Minibinder designs against a Bacteroidota sigma subunit

A phenylalanine with acidic residues nearby on its helix was the most distinctive feature of this site on the RNA polymerase sigma subunit from Bacteroidota.

Target sequence: MKILKQNEGDAWFMFRNGDNSMFSAIYSEYSRKLYQYGLKFTRNRILIEDSIQDLFFELLKNRKTIGPTDNILRYLLKSFRNKLLRRLKQEQRYDLKNESEEYAFEVLYSFEHELILHEEADFNLKVLRKSMLCLTPRQKEAIYLKYTNGLKYEEVSEIMEMNLESCRNLICRAIKALREAVEGMRHKI

Starting minibinder: SEEERVKRRKDLIVEWLKQSGLEVNERAKEAIERVVRKRVERGEFFFSLPLAERALEKVEEKKASGSPKTISDLIVEFFEKEYKK

Co-folded model of the target and the binder:
């Protein structure tokens, strides 16, 4: 566990080549991050947990055929997203006959981030949360992946399975909408 | 379902132990399953790999100290003790 963060490419290589301690370190480091991402899509904790377990079981079973990565979080987020959305689609089929590809995505401020903030930051949090209401679910997800998880545009586009240029435009429009909403609130003094 | 949740966690533990070089016979799988079921019933989530790591550590400790028991018997012993918790 002491070496899990020093070099992700090396950690992934060690896992792929049979280092089970490294596999456990990856699981321990990223399971909570995947869970928090899953909570943006659904409150059904069982679906989230089962998707995480399936992900790691498949990684363990298929470790010799998995390709290299220099960003473990990106790899895990993409695989987890696919599994979770598949399960959500199956659940929605029984609840509603909506044929749209729409999904809910509710961005919540991280708990650790809120603990750092002062009272003035609490006002800024409220402004940001209200501004996020202007965004579509896809815009919210792209912003979350880009800025909360610190991913590059290419990585966000890969996770969300969209063209890179389309992803850039989605994020650009989201940032513009946020800026305009924030500026509108500041004119109220 | 609860049975699928138990199976997923059991399968992860068993596969991890096997890939760590341990023999996991049917008695060991049953001991693992009983512990997994108890923890799932208590609403625990991310216990599988930490538990598997502790099992491996204990097994290696016992073999290093000269235990005559088989690997699977040591696994059974560990998980039976865990079940009592």
């Amino acid at each position: 566990m002491k070496i899990l963060k020093q070099n992700e490419g090396d950690a992934w290589f060690m896992f792929r080549n049979g280092d089970n301690s490294m596999f456990s370190a990856i699981y321990s480091e990223y399971s909570r991050k995947l869970y928090q991402y899953g909570l943006k899509f659904t409150r059904n904790r069982i679906l989230i947990e089962d998707s995480i377990q399936d992900l790691f079981f498949e990684l363990l079973k298929n470790r010799k055929t998995i390709g290299p990565t220099d960003n473990i979080l990106r790899y895990l987020l993409k695989s987890f997203r696919n599994k979770l959305l598949r399960r959500l689609k199956q659940e929605q089929r029984y609840d509603l006959k909506n044929e749209s590809e729409e999904y809910a995505f509710e961005v919540l401020y991280s708990f650790e981030h809120e603990l750092i903030l002062h009272e003035e930051a609490d006002f800024n949090l409220k402004v940001l949360r209200k501004s996020m209401l202007c965004l579509t679910p896809r815009q919210k997800e792209a912003i979350y992946l880009k800025y909360t998880n610190g991913l590059k545009y290419e990585e966000v586009s890969e996770i969300m399975e969209m063209n890179l240029e389309s992803c850039r435009n989605l994020i650009c429009r989201a940032i513009k909408a946020l800026r305009e909403a924030v500026e509108g609130m500041r004119h109220k003094i | 379902s609860e049975e699928e949740r138990v199976k997923r966690r059991k399968d992860l533990i068993v596969e991890w132990l096997k890939q760590s070089g341990l023999e996991v016979n049917e008695r060991a799988k049953e001991a693992i399953e009983r512990v997994v079921r108890k923890r799932v019933e208590r609403g625990e989530f991310f216990f599988s790999l930490p538990l598997a790591e502790r099992a491996l550590e204990k097994v290696e400790e016992k073999k290093a100290s000269g235990s005559p028991k088989t690997i699977s018997d040591l696994i059974v012993e560990f998980f039976e003790k865990e079940y009592k918790k």

That residue, the target's Phe57, formed a hydrophobic surface with Phe23 and Leu60, beside Glu49, Asp50 and Asp54. The binder approached with its first helix, a loop and its third helix. All structures and binding outcomes here were computational estimates, and none was measured. Each design was made from, and compared with, the best so far, called the template. Mutations refer to the binder.

R8E ranked worse. In helix 1, Arg8 had formed salt bridges with the target's Asp50 and Asp54 and rested against Gln53, though it also lay near Arg87. Glutamate lost those contacts and put a negative charge beside Asp50, which probably repelled it.

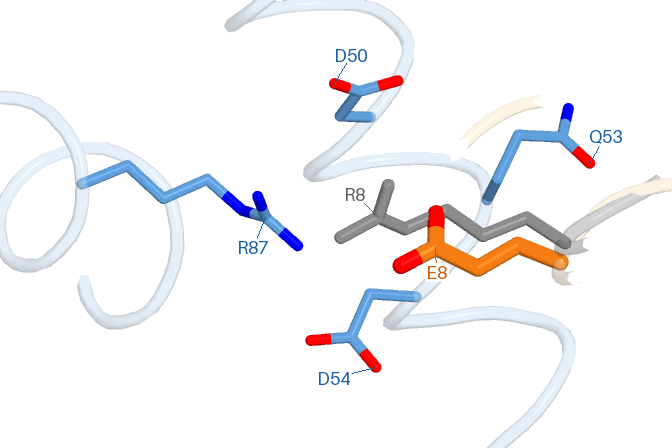
R8E near target Asp50, Gln53, Asp54 and Arg87, with the old side chain gray, the new one orange and target residues blue. In every panel, a dashed line is a polar contact in that particular model; the discussion ignores those that don't recur across predictions.

R9S+F46L underperformed in silico. Arg9 had paired with the target's Glu49 and Asp50, while Phe46 in the loop had touched Tyr27, Ser31, Tyr35 and Ile52. The variant could not be placed reliably, and the two mutations' effects could not be separated.

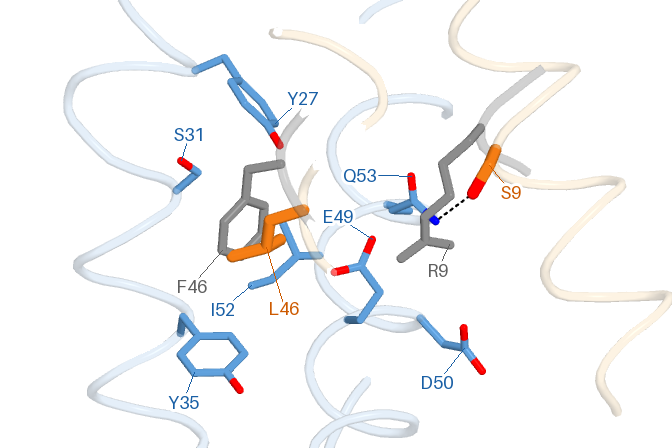
R9S+F46L with target Tyr27, Tyr35, Glu49 and Asp50.

R8N was predicted to be neutral. Asparagine replaced the arginine's salt bridges with a hydrogen bond to the target's Asp54, suggesting that this position did not need a positive charge.

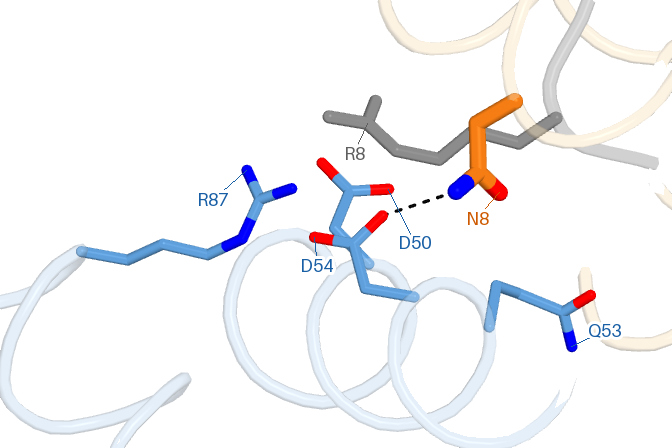
R8N with target Asp50, Gln53 and Asp54.

With D11N+L49R, predicted binding was far weaker. Asp11 had lain against the target's Phe57, and Leu49 in helix 3 against Phe23 and Tyr27. No dependable arrangement emerged. A charged arginine may have suited that aromatic patch poorly, but the mutation at position 11 could also have contributed.

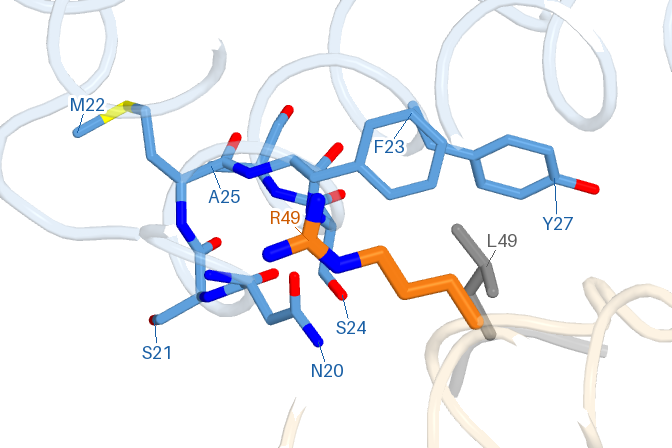
L49R laid onto the template's pose, near target Phe23, Ser24 and Tyr27.

R8M+F45Y ranked about level with the template. Methionine kept the arginine's contact with the target's Asp50, Gln53 and Asp54 without any salt bridge, again suggesting the charge was dispensable. In the loop, Tyr45 rested on Glu49 as phenylalanine had.

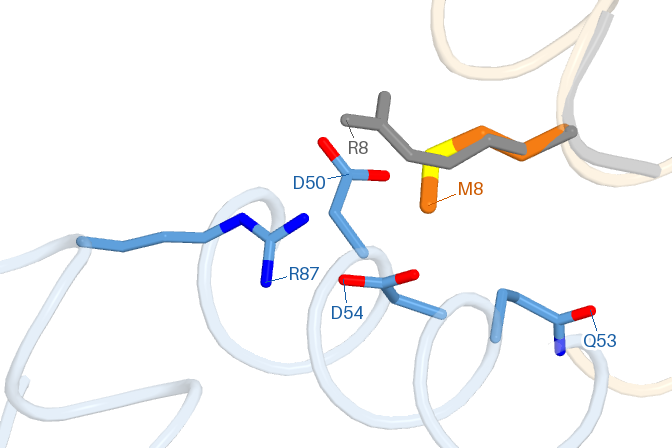
R8M with target Asp50, Gln53 and Asp54.

E53Y was predicted to destabilize the complex severely. The binder's Glu53, in helix 3, had hydrogen-bonded to the target's Ser24. A bulky ring may have been unable to fit there or keep that bond, although the model was too uncertain to show it.

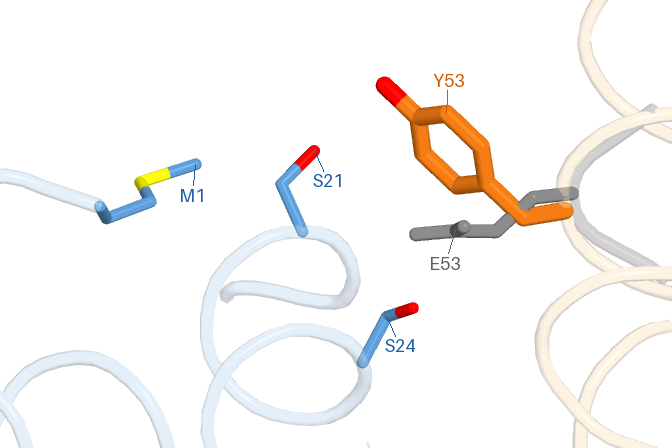
E53Y near target Met1, Ser21 and Ser24.

R8K left predicted binding essentially unchanged. Lysine kept the salt bridge to the target's Asp54 and still touched Asp50. Of the residues tried at position 8, only the acidic one had carried a clear penalty.

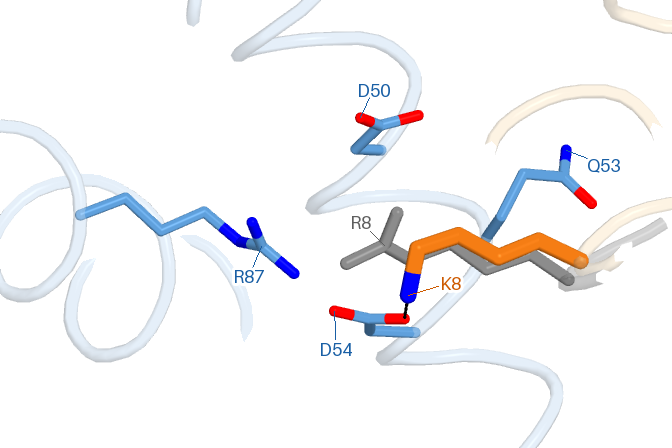
R8K with target Asp50, Asp54 and Arg87.

F45K+F46Y was also predicted to be neutral. Lys45 added a salt bridge to the target's Glu49, which Phe45 had merely touched, but came near the like charge of Arg45. Tyr46 only grazed Tyr27, Tyr35 and Ile52, where phenylalanine had sat more closely. Gains and losses may have cancelled.

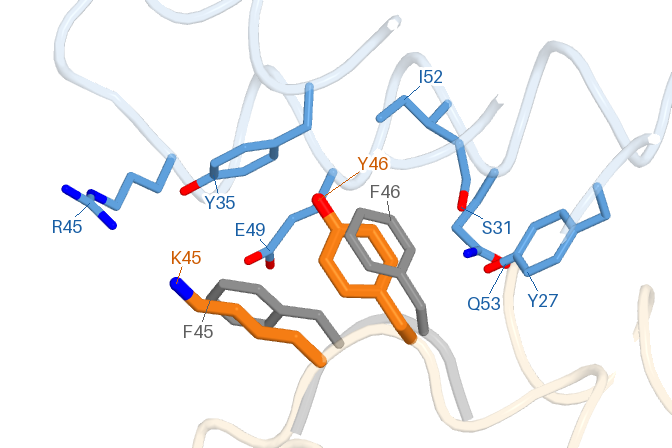
F45K+F46Y with target Tyr27, Tyr35, Arg45, Glu49 and Ile52.

R5Y+D11K ranked far worse. Arg5 in helix 1 had touched the target's Ile46 and paired with Glu49, a salt bridge tyrosine cannot make. Lysine also reversed the charge next to Phe57. With no reliable model of the complex, neither mutation could be singled out.

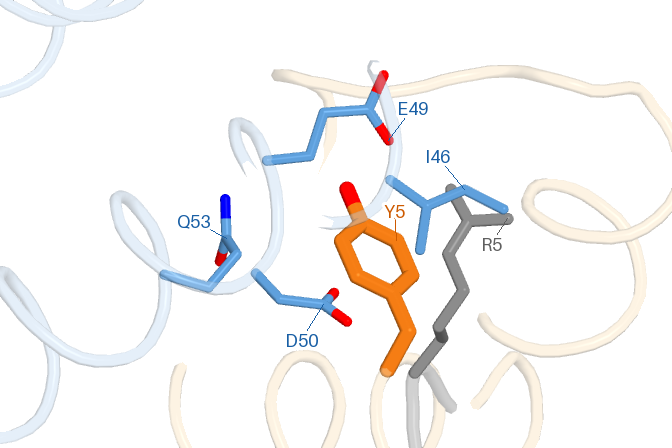
R5Y laid onto the template's pose, near target Ile46, Glu49 and Asp50.

F46D outperformed the template in silico. Aspartate gave up the phenylalanine's contacts with the target's Ser31, Tyr35 and Ile52, but stayed against Tyr27 and hydrogen-bonded to it. A short acceptor for the tyrosine hydroxyl apparently suited this loop position better than a broad ring. This design became the template.

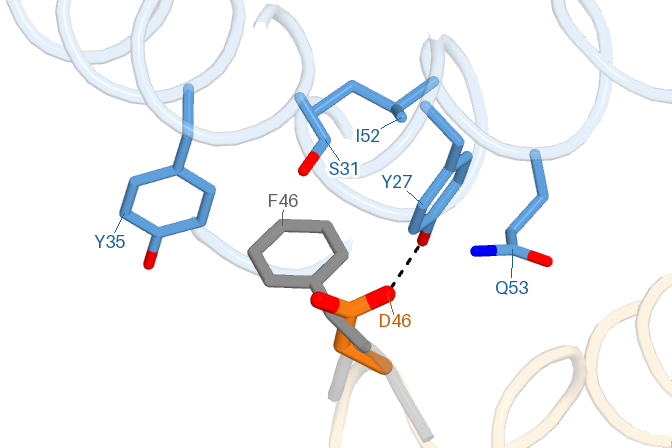
F46D with target Tyr27, Ser31, Tyr35 and Ile52.

W16F made no appreciable difference to predicted binding. Trp16 in helix 1 had touched the target's Asn20, Phe23 and Leu60, with a backbone hydrogen bond to Asn20. Phenylalanine kept only the packing against Asn20 and Phe23, which was seemingly enough. The template retained tryptophan.

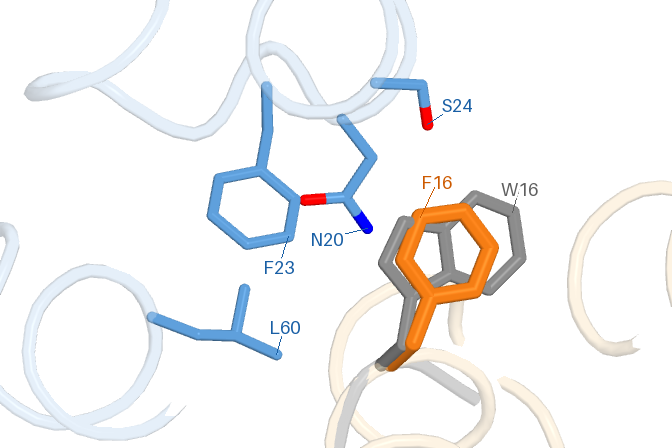
W16F with target Asn20, Phe23 and Leu60.

E15R+F45Y was predicted to be strongly deleterious. Glu15 had lain across the target's Phe57 and Leu60, whereas arginine only brushed Phe57. Residue 45 moved from Tyr35 and Glu49 to a hydrogen bond with Arg32. The whole binder shifted, and Arg8 lost its salt bridge to Asp54. Charge reversal near the target's Lys61 was a plausible cause, but F45Y, tolerated earlier alongside R8M, had not been tried with Asp46.

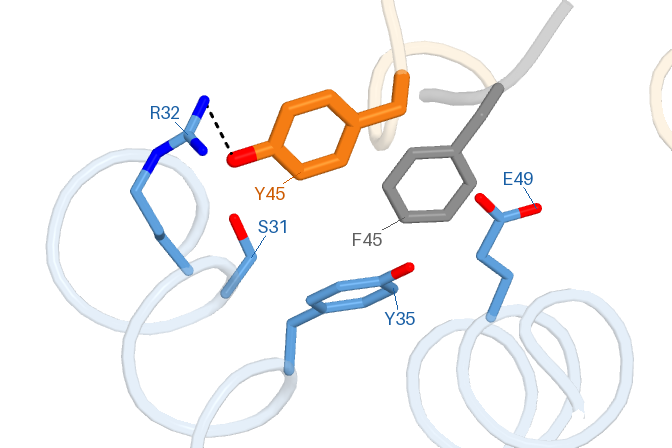
F45Y with target Arg32, Tyr35 and Glu49.

F47E gave weaker predicted binding. Neither side chain at this loop position touched the target consistently, so the effect was probably indirect. Asp46 gained a hydrogen bond to the target's Gln53, but Arg9 lost its hold on Asp50 and Gln53, and Arg8 lost packing against Asp54.

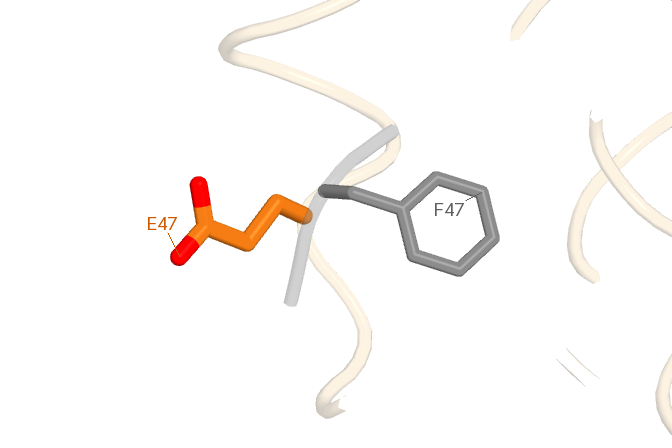
F47E, with no target residue close enough to be drawn.

R5D+D11N underperformed by a wide margin in silico, and its placement was uncertain. Aspartate replaced the arginine that had paired with the target's Glu49, likely turning attraction into repulsion. However, Asp11 beside Phe57 had now changed in three designs that all ranked far worse, always with another mutation, so it remained a suspect too.

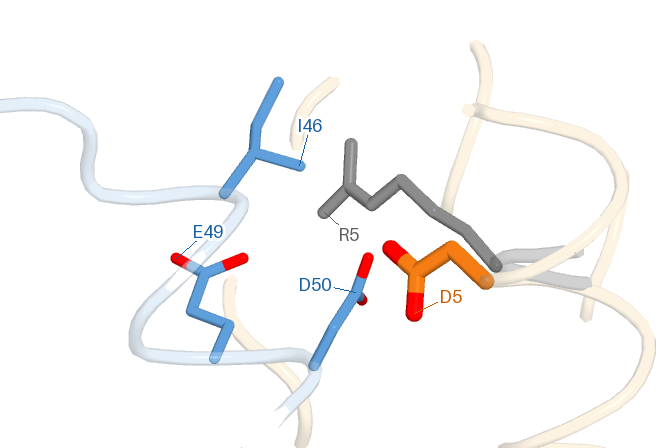
R5D laid onto the template's pose, near target Ile46, Glu49 and Asp50.

L12F+W16F was predicted to stabilize the complex. Leu12 had reached only the target's Phe57, whereas Phe12 extended to Phe23, Gln53 and Phe56 as well. Phe16 sat against Asn20, Phe23 and Leu60. Arg5 lost its salt bridge to Glu49. Since W16F alone had been neutral, the gain probably came from Phe12 filling the aromatic patch, perhaps helped by its smaller neighbor. Both mutations joined F46D in the template.

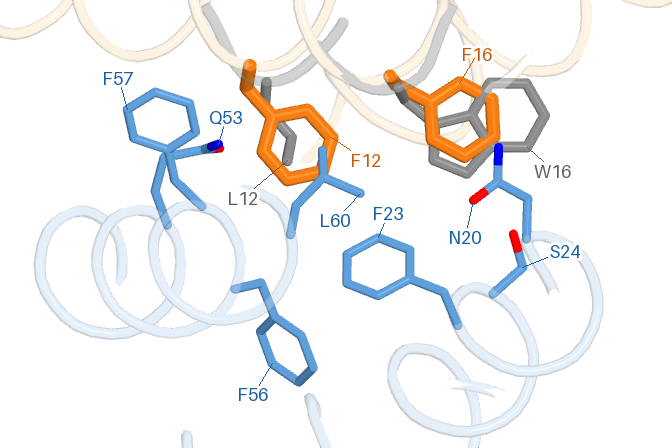
L12F+W16F with target Phe23, Gln53, Phe56, Phe57 and Leu60.

F47E, made on this template, ranked worse again. The position still had no lasting target contact, yet Arg9 once more let go of Asp50 and Gln53, and Phe16 lost Leu60. Phe47 may have supported the binder's own structure, though the contacts did not establish this.

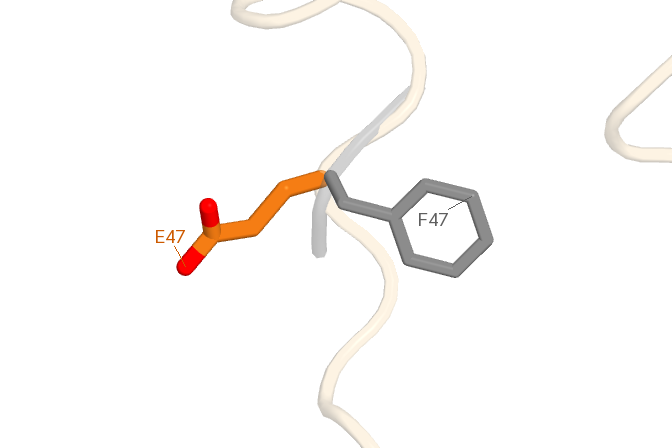
F47E on the updated template, with no target residue near enough to be drawn.

The best design carried L12F+W16F+F46D and ranked far better than the start, with a confidently predicted interface.

Final sequence: SEEERVKRRKDFIVEFLKQSGLEVNERAKEAIERVVRKRVERGEFDFSLPLAERALEKVEEKKASGSPKTISDLIVEFFEKEYKK

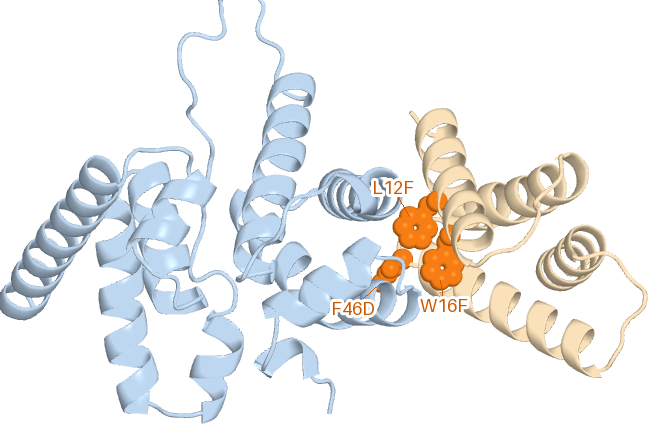
The final complex, with the target pale blue, the binder pale orange and the side chains that differ from the start as orange spheres.

The predictions favored a hydrophobic center with polar edges. An aromatic ring at binder position 12 suited the target's Phe23, Phe56 and Phe57, with phenylalanine at 16 beside it and Leu49 against Phe23 and Tyr27. At the edges, they favored a short hydrogen-bond acceptor at 46 for Tyr27 and retention of Glu53 for Ser24. Arg9 and Arg8 paired with the target's Asp50 and Asp54, although position 8 also tolerated lysine, asparagine or methionine. Gln19 and Ser20, never varied, hydrogen-bonded to the target's Arg63 and Asn20, respectively.

The predictions argued against glutamate at binder positions 8 and 47 and tyrosine at 53. Changes to Arg5, Arg9, Asp11, Glu15 and Leu49 fared poorly only in paired mutations, so the case for keeping each was less certain.